# Editing a minibinder against a CopG family regulator

The target, a bacterial CopG family transcriptional regulator: MEQRIGIVAIIIDRPASVADVNLILHEHADLIVGRMGLPKAAPGIAVISLVVLGYQDKISSLSGKLGQVSGVVCNTVYSKHRVDA

The starting binder, 94 residues long: NNWLTPAQIMAVLLDLVEELKGVIRRQGSRDEARRAIAARVREVAAWIRRRLPPGTRVTASSTVRRLPDGRHRATVDMKVGETEFQINAAARLN

Predicted starting complex, target first:
């Protein structure tokens, strides 16, 4: 099992869901090297970009949880490189 | 115009991750790490502020938390105008 580095793009078009997203990100802080957020990217739309480093299972779990939140769309792009911890 | 963009700020902060790991490694306690991290974050926030349009609001805060595996994680939160940034750096104390 090896660690992967990736970018998770998150678009939130339901303002009420932002708190739920932030809770999920807090719970997965071990995976998140950095994040950039724009709470009002457009009226009613928030955007978050994450740099993640972790086992693919864990990153996939994060993406899955985020995708279950109403009004949230996310995509993950992995580097071709694998990172040994 | 030579103002930092959000992408450039993120790059600066990602470079700071490696630096903060080194800061943590030189400290003997969580309280020492907390103080050293906060001081460095203030310096970086000031450096960023000087490279932004006058009037841009910049705030920064940091916390240090002990992890179950014995490492300590510094979390830095920075807000620049409307853009919110966070980084995490983890390492073992000295």
């Amino acid at each position: 099992m090896e660690q992967r580095i990736g970018i998770v793009a998150i678009i939130i078009d339901r303002p009420a869901s932002v708190a739920d997203v932030n809770l999920i990100l807090h719970e997965h802080a071990d995976l998140i090297v950095g994040r950039m957020g724009l709470p009002k990217a457009a009226p009613g739309i928030a955007v978050i970009s994450l740099v993640v480093l972790g086992y693919q299972d864990k990153i996939s779990s994060l993406s899955g949880k985020l995708g279950q939140v109403s009004g949230v769309v996310c995509n993950t792009v992995y580097s071709k490189h694998r990172v040994d911890a | 115009n030579n103002w930092l963009t959000p992408a450039q700020i993120m790059a600066v902060l990602l470079d700071l991750v490696e630096e903060l790991k080194g800061v943590i490694r030189r400290q003997g306690s969580r309280d020492e790490a907390r103080r050293a991290i906060a001081a460095r974050v203030r310096e970086v926030a000031a450096w960023i502020r000087r490279r932004l349009p006058p009037g841009t609001r910049v705030t920064a805060s940091s916390t240090v938390r002990r992890l179950p595996d014995g490492r300590h994680r510094a979390t830095v939160d920075m807000k620049v105008g409307e853009t919110e940034f966070q980084i995490n750096a983890a390492a073992r104390l000295n």

The site centers on a target strand running from V33 to L38, flanked by loop residues I32 and P39. Nearby are the target's strand residues S49 and V51 and helical residues H26, A29 and D30.

The binder lays its third strand alongside, with E84, Q86 and N88 making backbone hydrogen bonds to target G37, R35 and V33. Its first helix also rests on the target strand, and its R73 forms a salt bridge with target D30. Every structure and effect here is computed, and no binding was measured.

## 1. D15G/Q86A

Once D15G/Q86A is in the sequence, predicted affinity is higher. Binder position 15, in the first helix, has no stable contact before or after. A86 keeps glutamine's backbone bond and packing with target R35, while binder V17 loses touch with V33. These contacts don't explain the gain, but the pair becomes the working design.

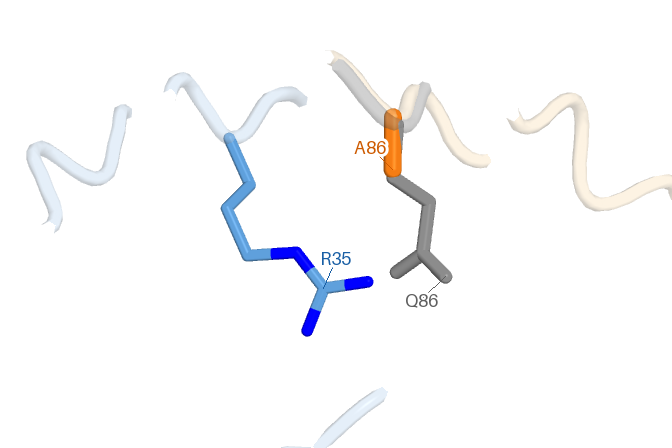
Q86A beside target R35, with the old side chain gray, the new one orange and target residues blue. These views use one predicted model apiece and draw its polar contacts as dashes; some don't hold up in repeat predictions, and the text doesn't count them.

## 2. P6G/M10I/E82Y/N88S

Introducing P6G/M10I/E82Y/N88S sharply lowers predicted affinity, and the binder can no longer be placed reliably. Its P6 and loop residue E82 only grazed the target, but M10 packed against M36, and N88 hydrogen-bonded to the backbone of A29, I32 and V33. Serine may be too short to reach as asparagine does, though any of the four edits could be responsible.

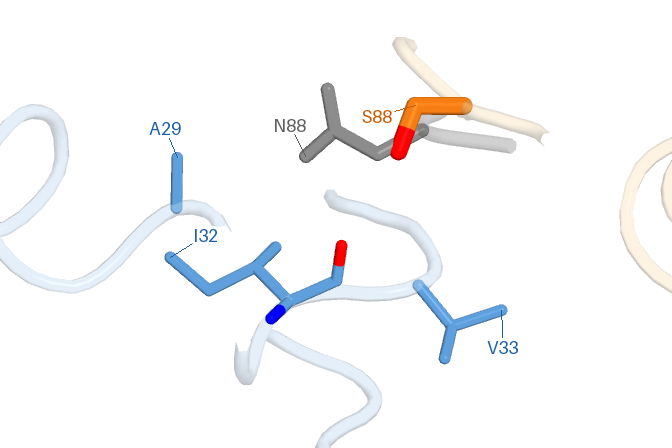
N88S with target A29, I32 and V33.

## 3. A86V

With A86V, modelled affinity decreases. Valine keeps both the backbone bond and the packing with target R35, so no lost contact accounts for the drop. Branched side chains usually suit strands, but this one may sit less comfortably against the arginine. Alanine stays.

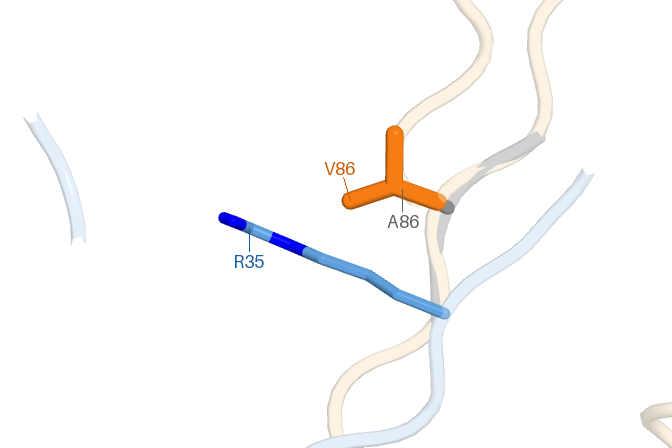
A86V next to target R35.

## 4. M10V/A86S

The M10V/A86S change is predicted to hurt binding badly, leaving no dependable pose. Valine shortens the helix side chain that reached target M36, and serine adds a hydroxyl where alanine met R35. Either could weaken nonpolar packing, and both are discarded.

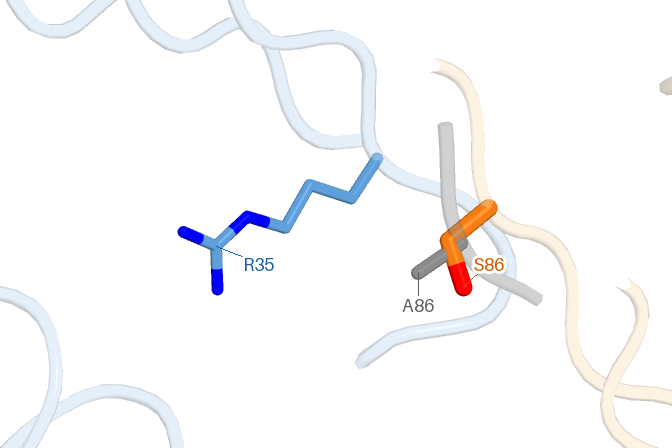
A86S next to target R35.

## 5. A86Q/N88M

Against the target, the A86Q/N88M form is expected to perform far worse than the working design. Its placement is uncertain. Glutamine at 86 was compatible with docking in the starting binder, so suspicion leans toward M88, which lacks an amide to hydrogen-bond with the backbone of target A29 and I32.

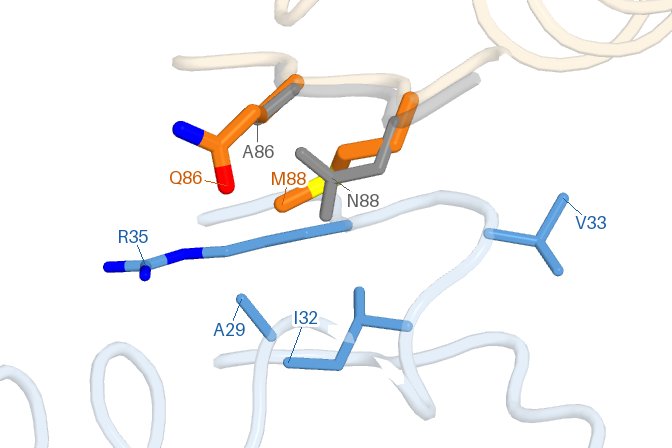
N88M and A86Q with target A29, I32, V33 and R35.

## 6. E84L/A86E/I87L/N88A

For E84L/A86E/I87L/N88A, predicted binding worsens greatly. All four edits fall on the binder's pairing strand, including the three residues bonded to target G37, R35 and V33. Glutamate at 86 could in principle pair with R35, but no convincing complex emerges, and the blame cannot be divided.

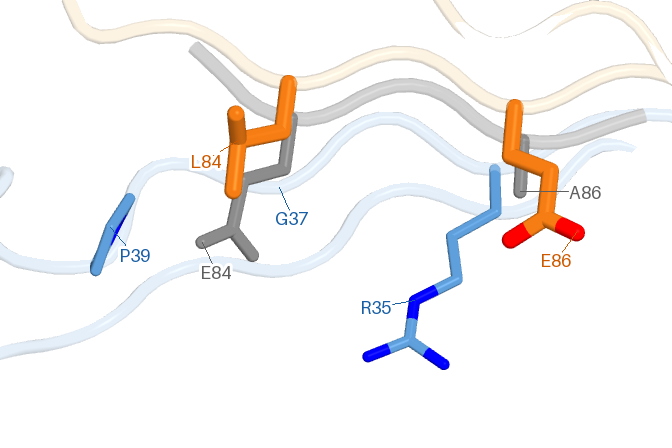
E84L and A86E with target R35, G37 and P39.

## 7. F85Q

Once F85Q is in place, computed affinity is much lower, and this single edit is enough to lose a reliable pose. The binder's phenylalanine packed against target M36. Aromatic rings make good partners for methionine, and polar glutamine probably cannot supply that hydrophobic surface. F85 is retained.

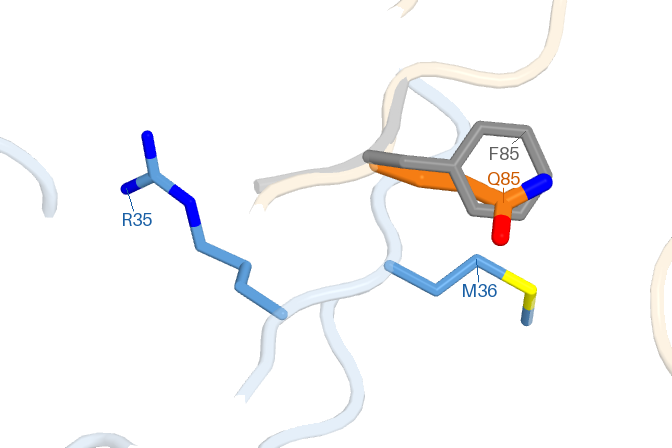
F85Q near target R35 and M36.

## 8. T83Y

Introducing T83Y raises the binder's predicted affinity. Threonine, near the start of the third strand, already packed against target M36 and L38, and tyrosine has the same partners. Its broad ring plausibly covers these greasy side chains more fully. Y83 joins the working design.

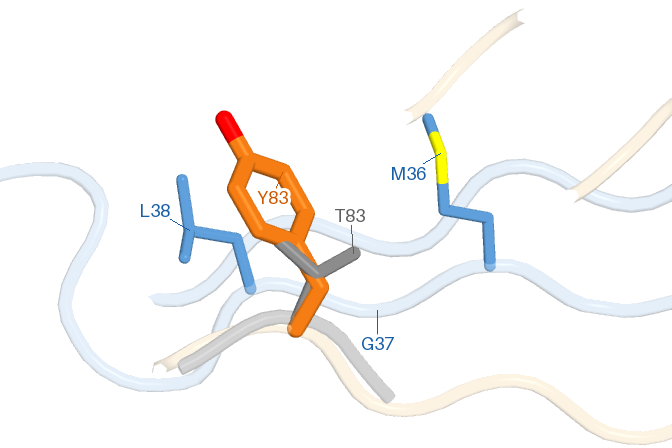
T83Y with target M36, G37 and L38.

## 9. R65K/Y83G

Given R65K/Y83G, affinity is expected to decrease. At binder position 65, on the first strand, neither arginine nor lysine holds a stable contact here. Glycine at 83 gives up the packing on target M36 and L38 and merely brushes G37 and L38. Losing the ring is the likelier cause, though it is not tested alone.

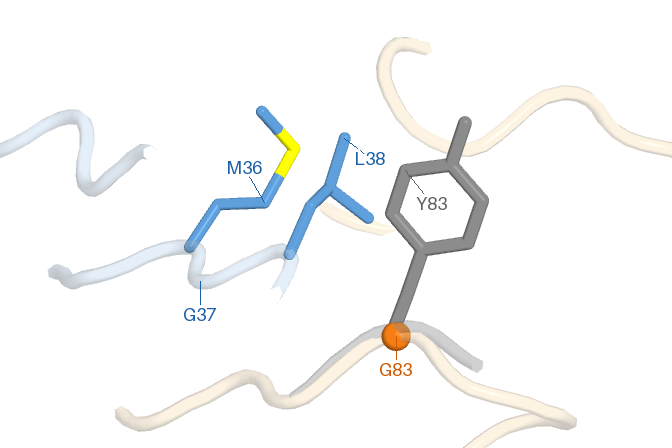
Y83G with target M36, G37 and L38.

## 10. I87A

The I87A change hurts modelled binding. Both side chains make only glancing contact with target V33 and G34, yet with alanine the binder's M10 loses its packing on M36, and L14 loses V51. Isoleucine may brace the first helix in position, and it is kept.

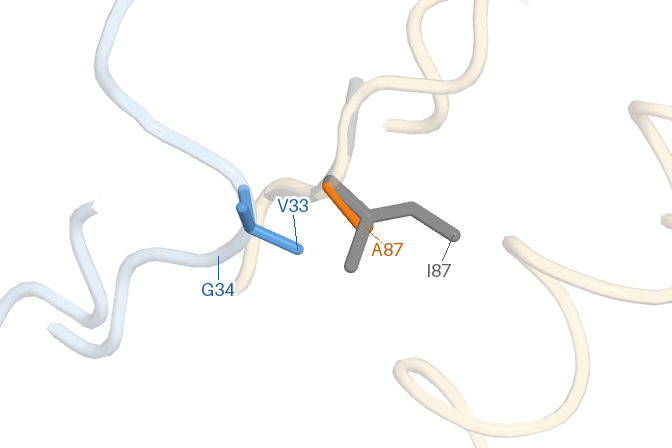
I87A near target V33 and G34.

## 11. M10E/E84S/A86T/N88R

The M10E/E84S/A86T/N88R form is predicted to perform far worse than the working design, with no trustworthy pose. It puts a charge where binder M10 met hydrophobic target M36, and again replaces all three backbone-pairing residues. Burying a glutamate would be costly, but the other edits may matter as much.

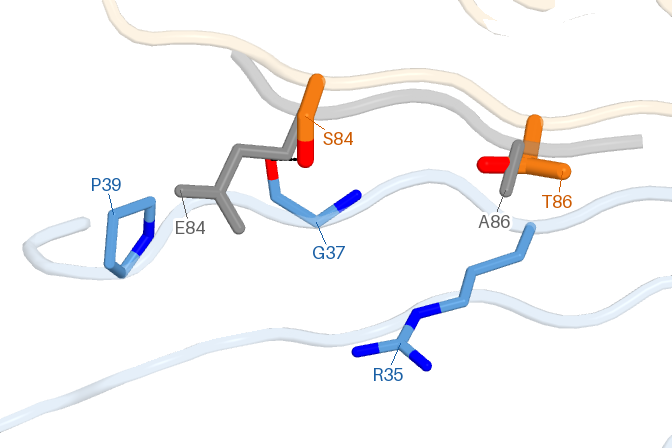
E84S and A86T with target R35, G37 and P39.

## 12. R73I

With R73I, predicted binding improves. Despite its salt bridge in the starting design, this second-strand arginine now only skims target A29 and D30. Isoleucine packs against both, suggesting that a compact nonpolar group fits the helix surface better.

Elsewhere, binder R65 and N88 gain hydrogen bonds to the backbone of H26 and A29 respectively, and A86 regains packing on R35, while Y83 slips off M36. The edit is carried forward.

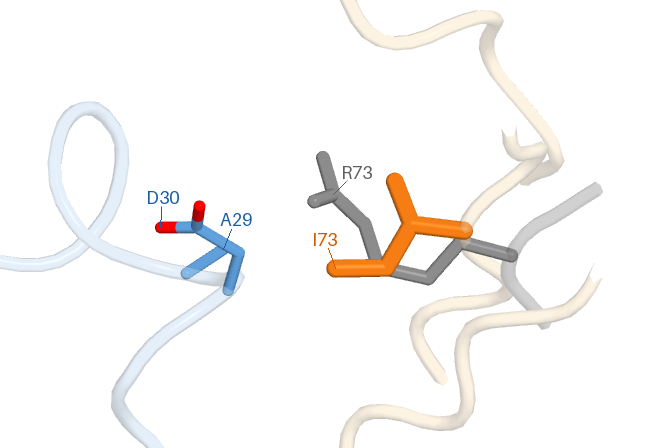
R73I against target A29 and D30.

## 13. R65M

Once R65M is in the sequence, expected affinity is far lower. In the working design, binder R65 now hydrogen-bonds to the backbone of target H26. Methionine is also long, but cannot donate that bond from its side chain and finds no lasting contact. That loss probably explains the drop, and arginine stays.

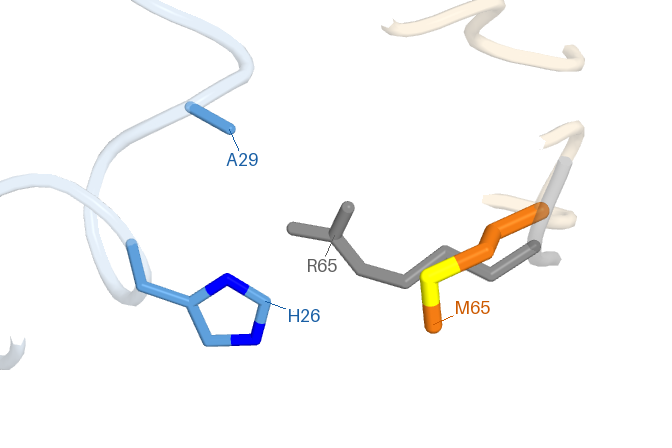
R65M near target H26 and A29.

## 14. E82D

Introducing E82D leaves predicted affinity about the same. Both acids sit in a binder loop and only lightly touch target G37, L38 and P39, so removing one carbon apparently matters little. The working design is unchanged.

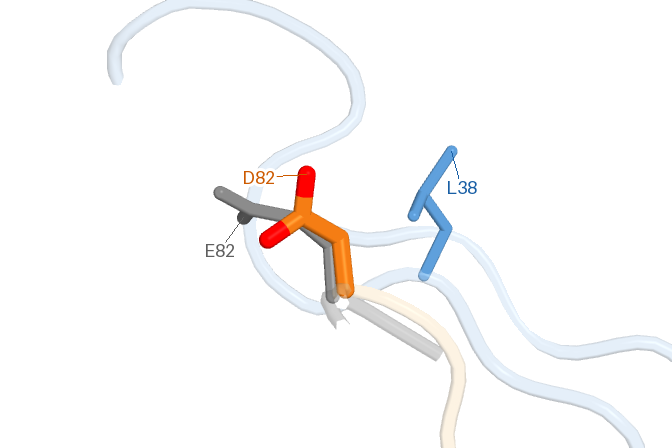
E82D beside target L38.

## 15. L14I

In the case of L14I, computed affinity stays roughly put. This helix position trades packing on target V33 for packing on V51, and binder V17 loses its contact with V33. One valine partner may be about as useful as the other, and the edit is not adopted.

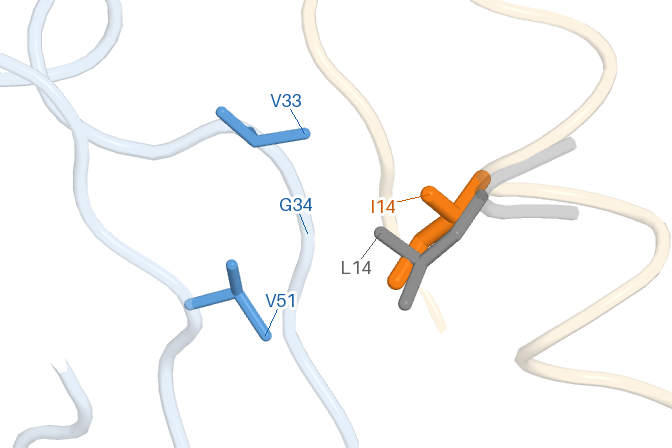
L14I with target V33, G34 and V51.

## 16. I9V/M10F/L14I/E82D

The I9V/M10F/L14I/E82D change is predicted to help binding. Binder position 9 has no stable contact either way, and position 82 remains peripheral. F10 keeps methionine's packing on target G34, R35 and M36 and adds V51, while I14 covers both V33 and V51.

Since L14I and E82D were each neutral alone, the ring at 10 is a plausible source of the gain, perhaps filling the space over side-chain-free G34. It is never isolated, however, and all four edits are kept.

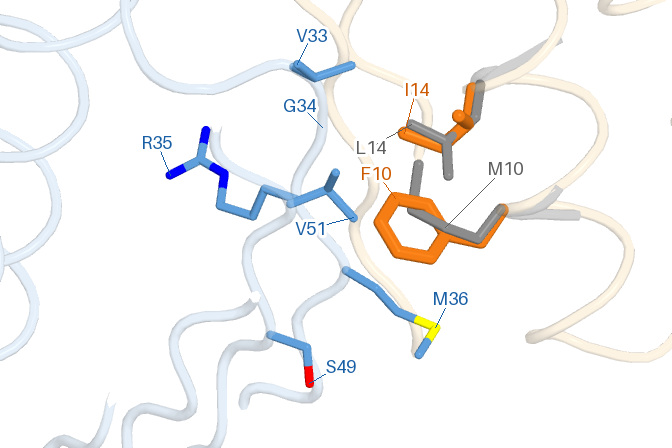
M10F and L14I with target V33, G34, R35, M36, S49 and V51.

## What this target wants

Candidate 16 is the best overall, with a confidently modelled interface and far better predicted binding than the start.

Its sequence: NNWLTPAQVFAVLIGLVEELKGVIRRQGSRDEARRAIAARVREVAAWIRRRLPPGTRVTASSTVRRLPDGRHIATVDMKVGDYEFAINAAARLN

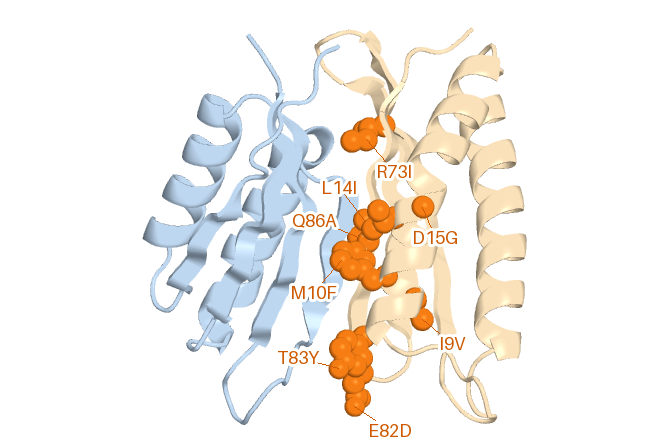
The final complex, with the target pale blue, the binder pale orange and side chains that differ from the start as orange spheres.

The predictions favor a binder strand paired with target G37, R35 and V33 through E84, A86 and N88. Alanine does better than valine at 86. Asparagine at 88 also bonds to the backbone of A29 and I32, and every candidate replacing it lost its pose, though always alongside other edits.

Around that strand, they favor hydrophobic cover: aromatic Y83 and F85 on target M36 and L38, F10 and I14 across V33 to M36 and V51, and I87 as a likely support. At the target helix, they favor compact I73 on A29 and D30, with R65 bonding to the H26 backbone. In the final model, binder R71 and D77 add salt bridges to D30 and R35, although neither position was varied.

The clearest things to avoid are polar glutamine at 85, shrinking I87 to alanine and removing the hydrogen-bond donor at 65.